The binder, a nanobody, covered a surface of loops edged by helices on a HIT domain-containing protein from the Terrabacteria group. All structures and binding effects described here were computed, and none were measured.

Target sequence: MDCLFCKMIKGDVPCKKIYEDDLVIGILDLYPDSDGHTLIIPKEHYEDLTKIPNELLIHINDVVKEIMPTLMDKMKAKSFSTRVNYGESQAIKHYHMHLLPNYHMKPVTIKQDEAYDILKDVFKSN

Starting binder sequence: QVQLQESGGGLVQAGGSLRLSCAASGTIFNPDITGWYRQAPGKERELVASIIGEDDLDYADSVKGRFTISRDNAKNTVYLQMNSLKPEDTAVYYCAVFRITRGVPLRVEDYWGQGTQVTVSS

Modelled complex:
């Protein structure tokens, strides 16, 4: 299997995981477009929006609703965007949703390492 | 292209220390992800330490406080300092680096060393 996200989910490739449940993980993008740029990625491999089951899309949206207020607060964000790419703009052929605090409102101001240090324990379940 | 070569393995008594080195030839300038992995007989390979980006270090819970990953970019070498070794640390240790080339599709190139044996006697 040559999918980067599948390798990260399996634990074969390190990633900056800030959220996890039975169905999805949330990781920081290596090349963020905004502070705290996060990817929500289903653990099961679906190539794109046309392949992923609707029930999983509902779950992903529920996760976003749950974590968005805290993600915005920790990143000092006043706005929030989500983005799903399809076709030529989808760089990795494993469905994922981009979470983008302050997208197009402010430049990236912190390193991804700093964002990770802020967020890595914030969404853990006990 | 890029070749990784581990060294520094061997036999050590429990409580001892070893320093593993992983030298890259063919020059990778600042790989995006670097990791040390280990595989004990009959077990799946596991990640024990990683560097993501410049300075994001992480460790498996089983080695936290005992192992330290570091990188010397001038020597194109990554290290794993292993202290307070336990018999449970016995495994073949592998280094890996990952280069991510932006584009559509995104390209991931992974490079693995051949492994070095670490044996910790009780």
């Amino acid at each position: 299997m040559d999918c980067l996200f599948c390798k990260m989910i399996k634990g074969d490739v390190p990633c900056k995981k800030i959220y996890e449940d039975d169905l999805v993980i949330g990781i920081l993008d290596l090349y963020p477009d905004s502070d705290g740029h996060t990817l929500i990625i289903p653990k099961e491999h679906y190539e794109d929006l046309t392949k992923i089951p609707n029930e999983l899309l509902i779950h992903i949206n529920d996760v976003v609703k749950e974590i968005m207020p805290t993600l915005m607060d920790k990143m000092k964000a006043k706005s929030f965007s989500t983005r799903v790419n399809y076709g030529e703009s989808q760089a990795i052929k494993h469905y994922h949703m981009h979470l983008l605090p302050n997208y197009h409102m402010k430049p990236v101001t912190i390193k991804q390492d700093e964002a990770y240090d802020i967020l890595k324990d914030v969404f853990k379940s006990n | 292209q890029v070749q990784l070569q581990e060294s520094g393995g061997g036999l050590v008594q429990a409580g001892g220390s070893l320093r593993l080195s992983c030298a890259a030839s063919g020059t990778i300038f600042n790989p995006d992800i670097t990791g040390w992995y280990r595989q004990a007989p009959g077990k799946e390979r596991e990640l024990v330490a990683s560097i993501i980006g410049e300075d994001d270090l992480d460790y498996a819970d089983s080695v936290k406080g005992r192992f330290t990953i570091s990188r010397d970019n001038a020597k194109n070498t990554v290290y794993l300092q292993m202290n307070s070794l336990k018999p449970e640390d016995t495994a073949v240790y592998y280094c890996a680096v990952f280069r991510i080339t932006r584009g559509v599709p995104l390209r991931v190139e992974d490079y693995w060393g051949q492994g070095t044996q670490v044996t910790v006697s009780s």

Numbering runs sequentially along each chain, without an antibody numbering scheme. At the start, the binder's I33, L47, S50 and I52 gathered around target P14, while its CDR3 loop reached target L4, Y31, A91 and I92. Each step modified the running best, initially this design.

## Step 1: I52R

The predicted effect of I52R, in CDR2, was favorable for binding. Isoleucine had rested against target P14, C15 and K16, whereas arginine lay against target L30 and hydrogen-bonded to its backbone. Binder R45 and D110 gained salt bridges to target D12 and K7, although binder D32 lost its hydrogen bond to target Y31. A long hydrogen-bond donor may suit this site. R52 was carried forward.

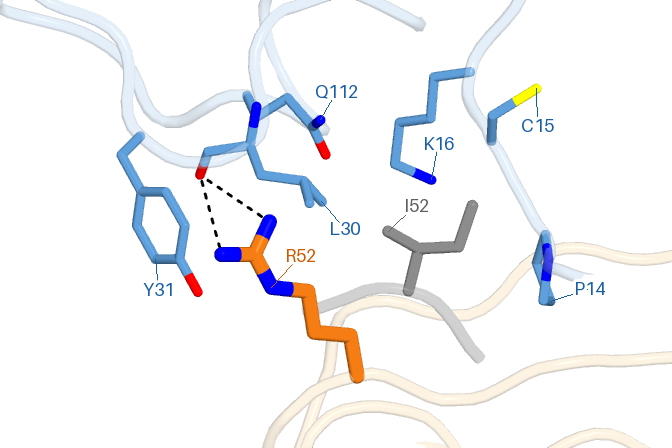
I52R near target P14, K16 and L30, with the old side chain gray, the new one orange and target residues blue. Dashes in these pictures mark polar contacts in a single prediction; the text counts only contacts that most of the models share.

## Step 2: V104L, E109T and D110E

Relative to the running best, the CDR3 combination V104L, E109T and D110E was predicted to bind better. Leucine touched target S89 and A91, where valine had touched E88 and A91. Glutamate retained the salt bridge to target K7 and added packing against it. Position 109 had no steady contact in either form, and binder R45 lost its salt bridge. Longer side chains may have helped, but the contributions could not be separated. All three replacements were kept.

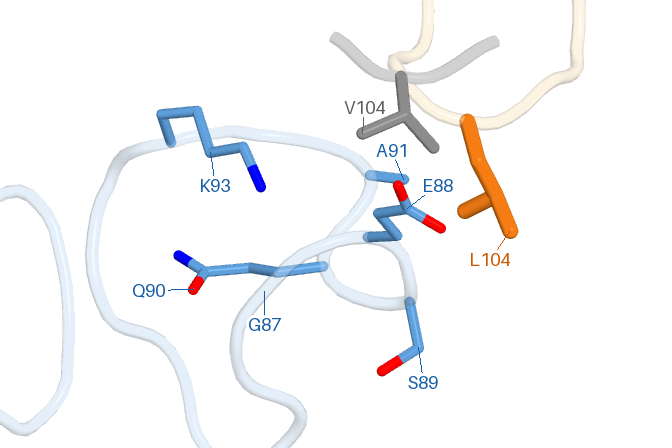
V104L beside target E88, S89 and A91.

## Step 3: L104H

Predicted binding after L104H was on par with that of the running best. Histidine preserved the contacts with target S89 and A91 and also reached E88, suggesting that this loop accepted a polar ring of roughly leucine's size. L104 stayed.

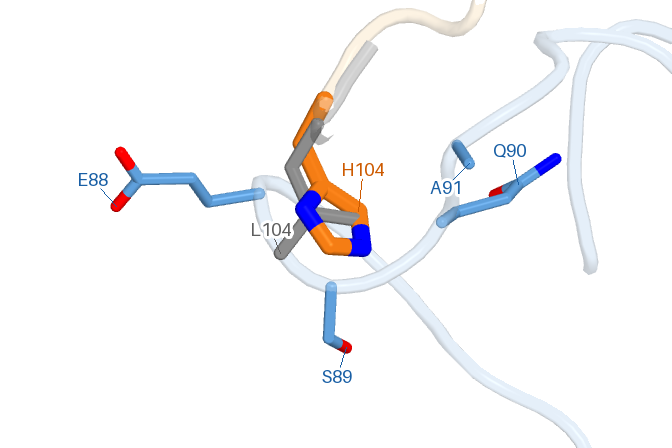
L104H beside target E88, S89 and A91.

## Step 4: R52Y

The modeled complex suggested that R52Y loosened binding. Tyrosine lay against target P14, C15, K16 and L30 but lacked arginine's hydrogen bond to the L30 backbone. Broader packing apparently did not substitute for a flexible, positively charged donor, and R52 remained.

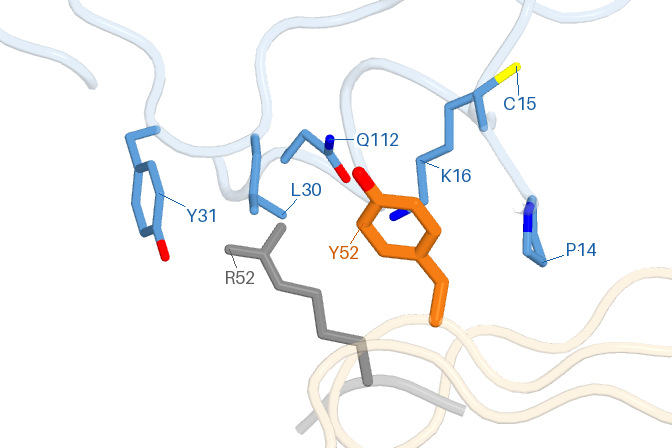
R52Y among target P14, C15, K16 and L30.

## Step 5: L104A

With L104A, the binder was expected to bind far worse. Alanine gave up leucine's contacts with target S89 and A91 and only grazed E88. Given the tolerance for histidine, the likely problem was too little bulk to reach the loop. L104 was retained.

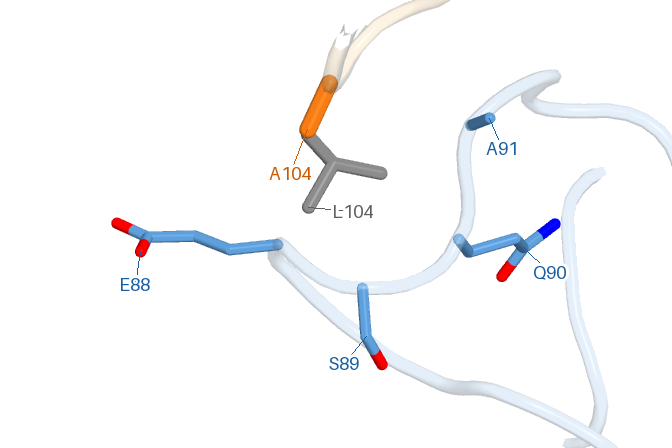
L104A beside target E88, S89 and A91.

## Step 6: D58Y

The computed effect of D58Y, in CDR2, was neutral for binding. Aspartate had only brushed target K16, and tyrosine found no steady partner. Binder R52 lost its hydrogen bond to target L30, suggesting that this particular bond was dispensable. The replacement was not kept.

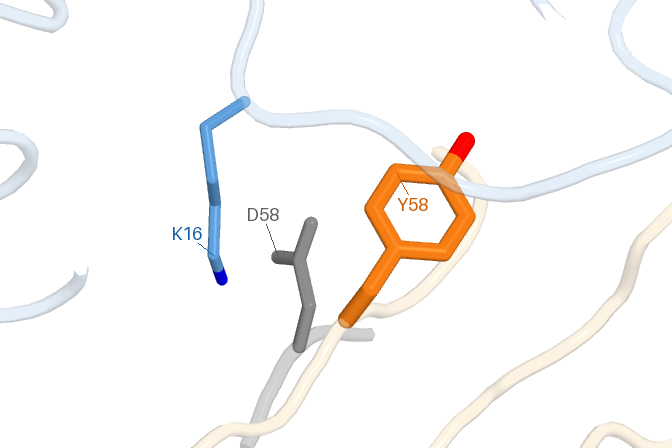
D58Y near target K16.

## Step 7: I33W, R52S and P105E

Together, I33W, R52S and P105E were predicted to bind far worse than the running best. The variant could not be placed reliably, so its contacts were unknown. Previously, I33 in CDR1 had touched target P14, R52 had engaged L30, and P105 in CDR3 had skimmed A91. Crowding, lost reach or a more flexible loop could each have contributed. None of the replacements was kept.

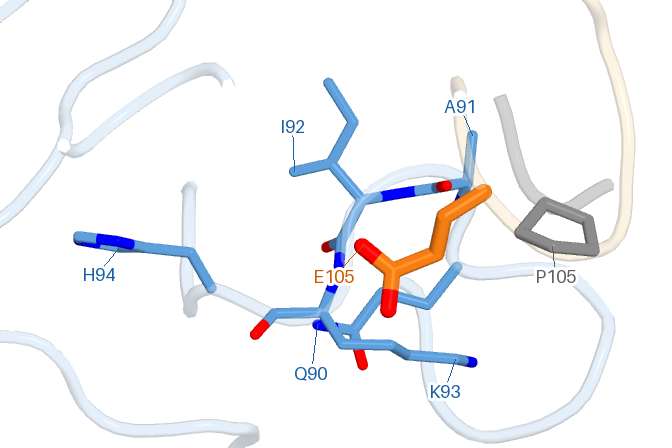
P105E laid onto the earlier design's pose, near target Q90, A91 and I92.

## Step 8: F98I

Predicted binding after F98I, in CDR3, was better than that of the running best. Phenylalanine had packed against target V13 and P14, whereas isoleucine scarcely reached V13. Binder framework residue E44 gained a salt bridge to target K10, while binder S50 lost contact with P14 and R52 lost its bond to L30. The smaller side chain may have let the binder settle differently, though the contacts did not clearly explain the gain. I98 was carried forward.

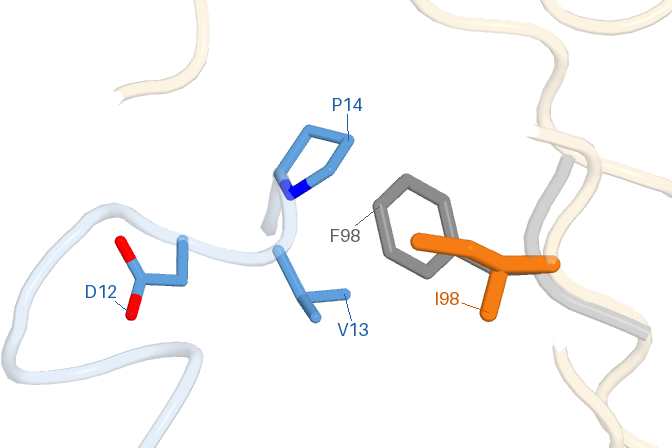
F98I beside target D12, V13 and P14.

## Step 9: E110Q

The modeled complex indicated that E110Q greatly loosened binding. Glutamine traded the salt bridge to target K7 for a hydrogen bond to the D12 backbone, and binder I100 lost its contacts with target L4, L30 and Y31. Because the side chains are similar in size, the negative charge probably helped hold CDR3 in place. E110 stayed.

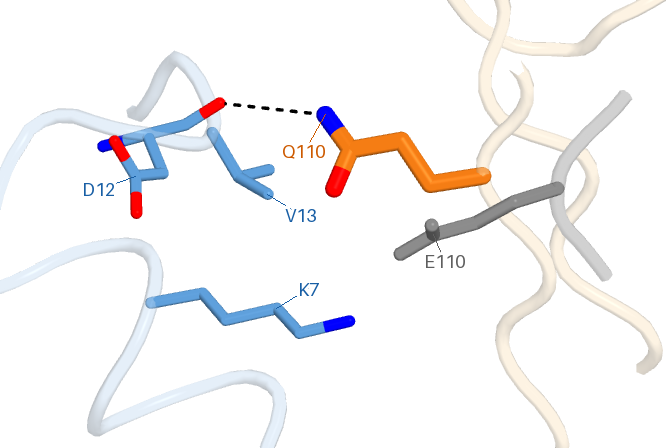
E110Q near target K7, D12 and V13.

## Step 10: F29Y, P31D and L57T

With F29Y and P31D in CDR1 and L57T in CDR2, the binder was expected to bind about equally well. Binder positions 29 and 57 had no steady contact before or after, and position 31 remained at the fringe of target Y31. Their peripheral locations probably explained the tolerance. The running best was unchanged.

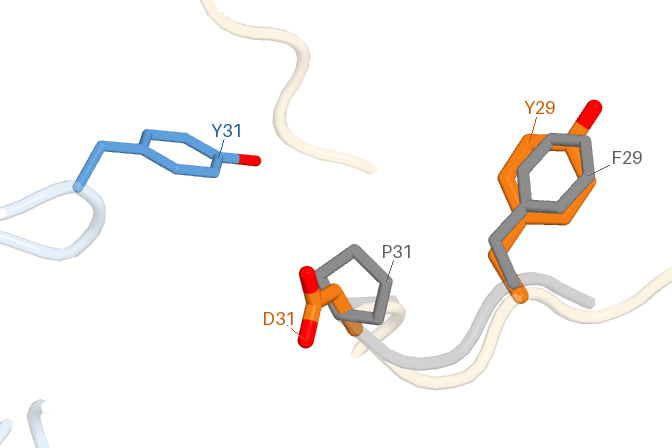
Binder replacements P31D and F29Y, with target Y31.

## Step 11: L57T

The predicted effect of L57T alone was neutral. Neither side chain engaged the target steadily. As in the preceding step, binder D55 no longer sat close to the like-charged target D113, but this brought no evident benefit. L57 was retained.

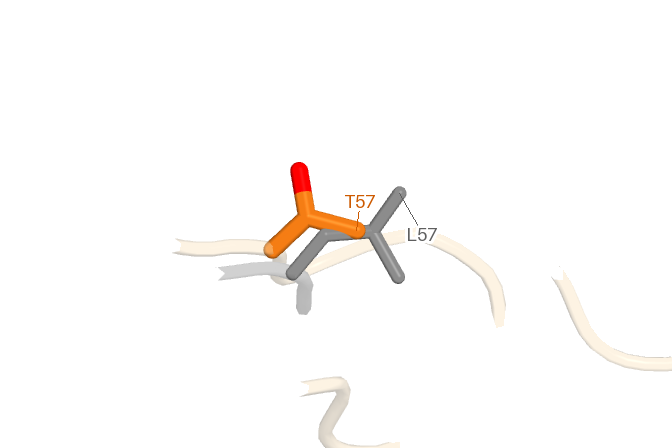
L57T, with no target residue close enough to be drawn.

## Step 12: D58Y

Relative to the running best, which now carried I98, D58Y was predicted to bind about the same. Aspartate and tyrosine both rested against target P14, so the aromatic ring appeared to add little. D58 stayed.

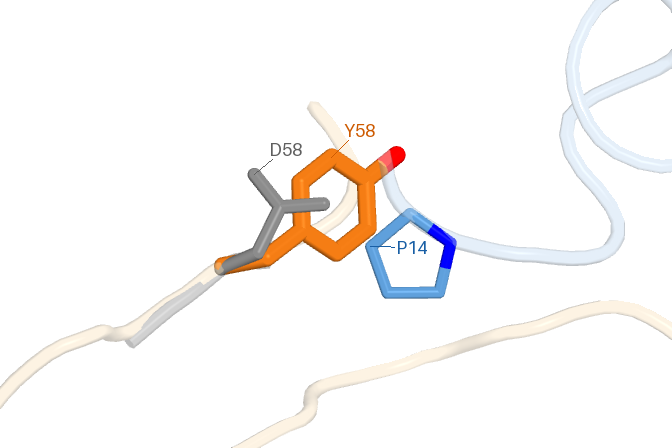
D58Y beside target P14.

## Step 13: L106E

Predicted binding after L106E, in CDR3, was far worse than that of the running best. Leucine had packed against target A91 and I92 and formed a backbone-to-backbone hydrogen bond with A91. No dependable arrangement emerged for the variant, but a charged group was probably a poor match for these nonpolar residues. L106 remained.

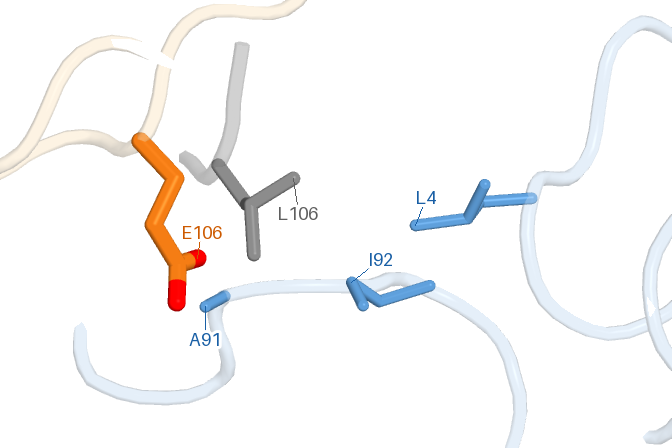
L106E laid onto the earlier design's pose, near target L4, A91 and I92.

## Step 14: P105A

The modeled complex suggested that P105A weakened binding substantially. Proline's own contact with target A91 had been marginal, and alanine made no steady one. However, binder L104 lost its packing against target S89 and A91, and L106 lost its backbone bond to A91, while R102 gained a bond to the target Y31 backbone. Proline restricts backbone rotation and probably held its neighbors in position. P105 was retained.

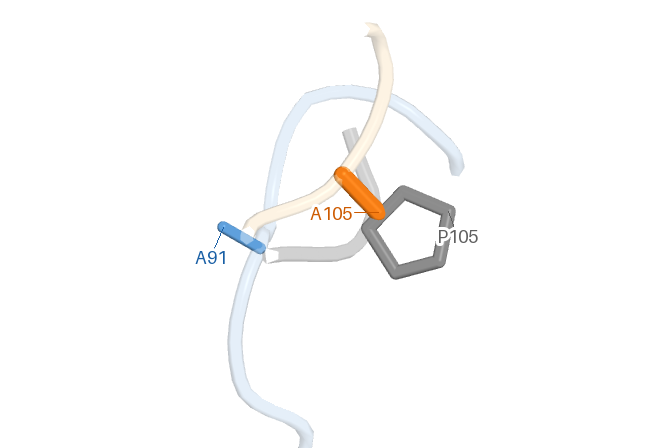
P105A beside target A91.

## Step 15: P31D

With P31D alone, the binder was expected to bind about as well as before. Both side chains made only glancing contact with target Y31, and this proline, unlike P105, appeared replaceable. The replacement was not adopted.

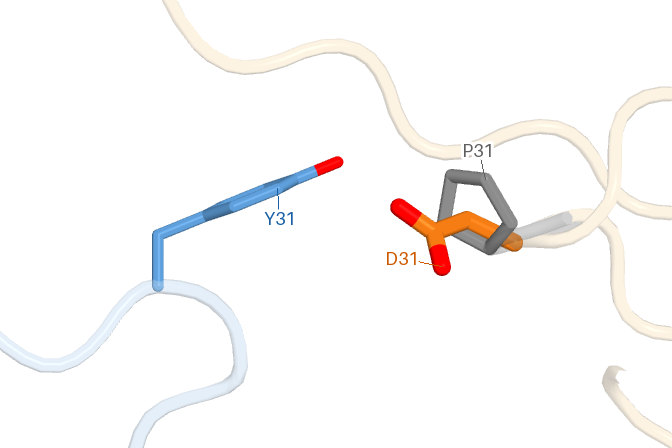
Binder replacement P31D near target Y31.

## Step 16: P31D, E54D and D58Y

The computed effect of combining P31D, E54D and D58Y was neutral. Binder position 31 still skimmed target Y31, position 58 still touched P14, and position 54 in CDR2 had no steady partner with either acid. The running best stood.

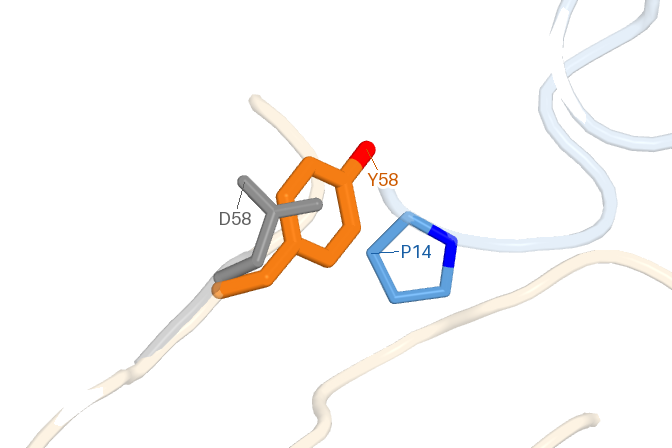
D58Y beside target P14.

## Step 17: P31A, R52N and L106R

The combination P31A, R52N and L106R was predicted to bind far worse than the running best. Alanine lost the faint contact with target Y31. R52 had been hydrogen-bonding to target Q112, whereas asparagine only brushed K16. R106 preserved the contacts with target A91 and I92, touched Y31 and formed a salt bridge with target D29. Lost reach at 52 or a partly buried charge at 106 could have outweighed those additions, but neither was tested alone. All three were discarded.

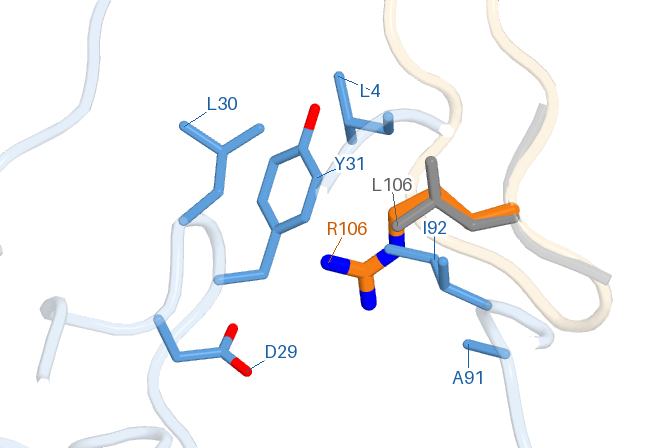
L106R among target D29, Y31, A91 and I92.

## Step 18: R102K

Predicted binding after R102K, in CDR3, matched that of the running best. Lysine, like arginine, lay against target Y31 and formed a salt bridge with target D33, so either long, basic side chain seemed adequate. R102 stayed.

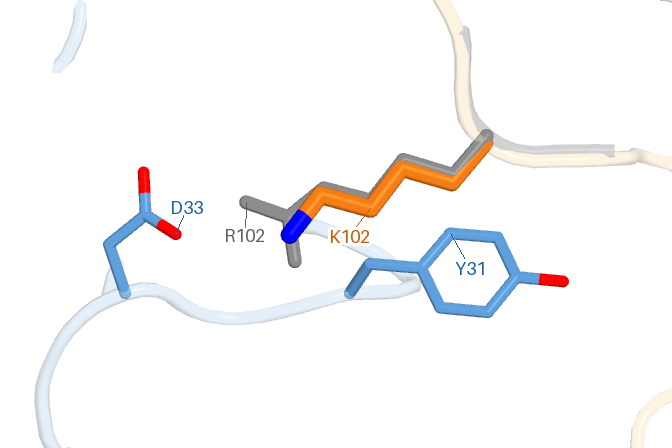
R102K beside target Y31 and D33.

## What the predictions favored

The best design overall came from step 8 and carried I52R, F98I, V104L, E109T and D110E. It was predicted to bind far better than the starting design, with moderate confidence in the modeled interface.

Final binder sequence: QVQLQESGGGLVQAGGSLRLSCAASGTIFNPDITGWYRQAPGKERELVASIRGEDDLDYADSVKGRFTISRDNAKNTVYLQMNSLKPEDTAVYYCAVIRITRGLPLRVTEYWGQGTQVTVSS

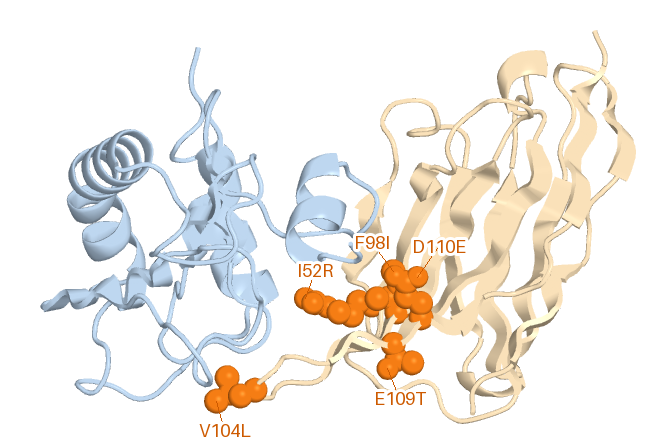
The final complex, with the target pale blue, the binder pale orange and side chains that differ from the start as orange spheres.

The predictions favored a CDR3 fitted against target S89, A91 and I92, with a side chain as large as leucine or histidine at binder position 104, proline at 105 and leucine at 106. They also favored an acid at 110 facing target K7, isoleucine over phenylalanine at 98, and arginine over isoleucine or tyrosine at 52. Either arginine or lysine served at 102, opposite target Y31 and D33.

In the final model, binder I33 and L47 covered target P14, I100 and V108 covered L4, Y37 bonded to the D12 backbone, and E44 and D56 paired with K10 and K16. None of these binder residues was varied alone.

The replacements tried at binder positions 29, 31, 54, 57 and 58 made little difference, apart from P31A, whose effect was not isolated. The predictions argued most strongly against shrinking 104 to alanine, removing the proline at 105, placing an acid at 106 or neutralizing 110.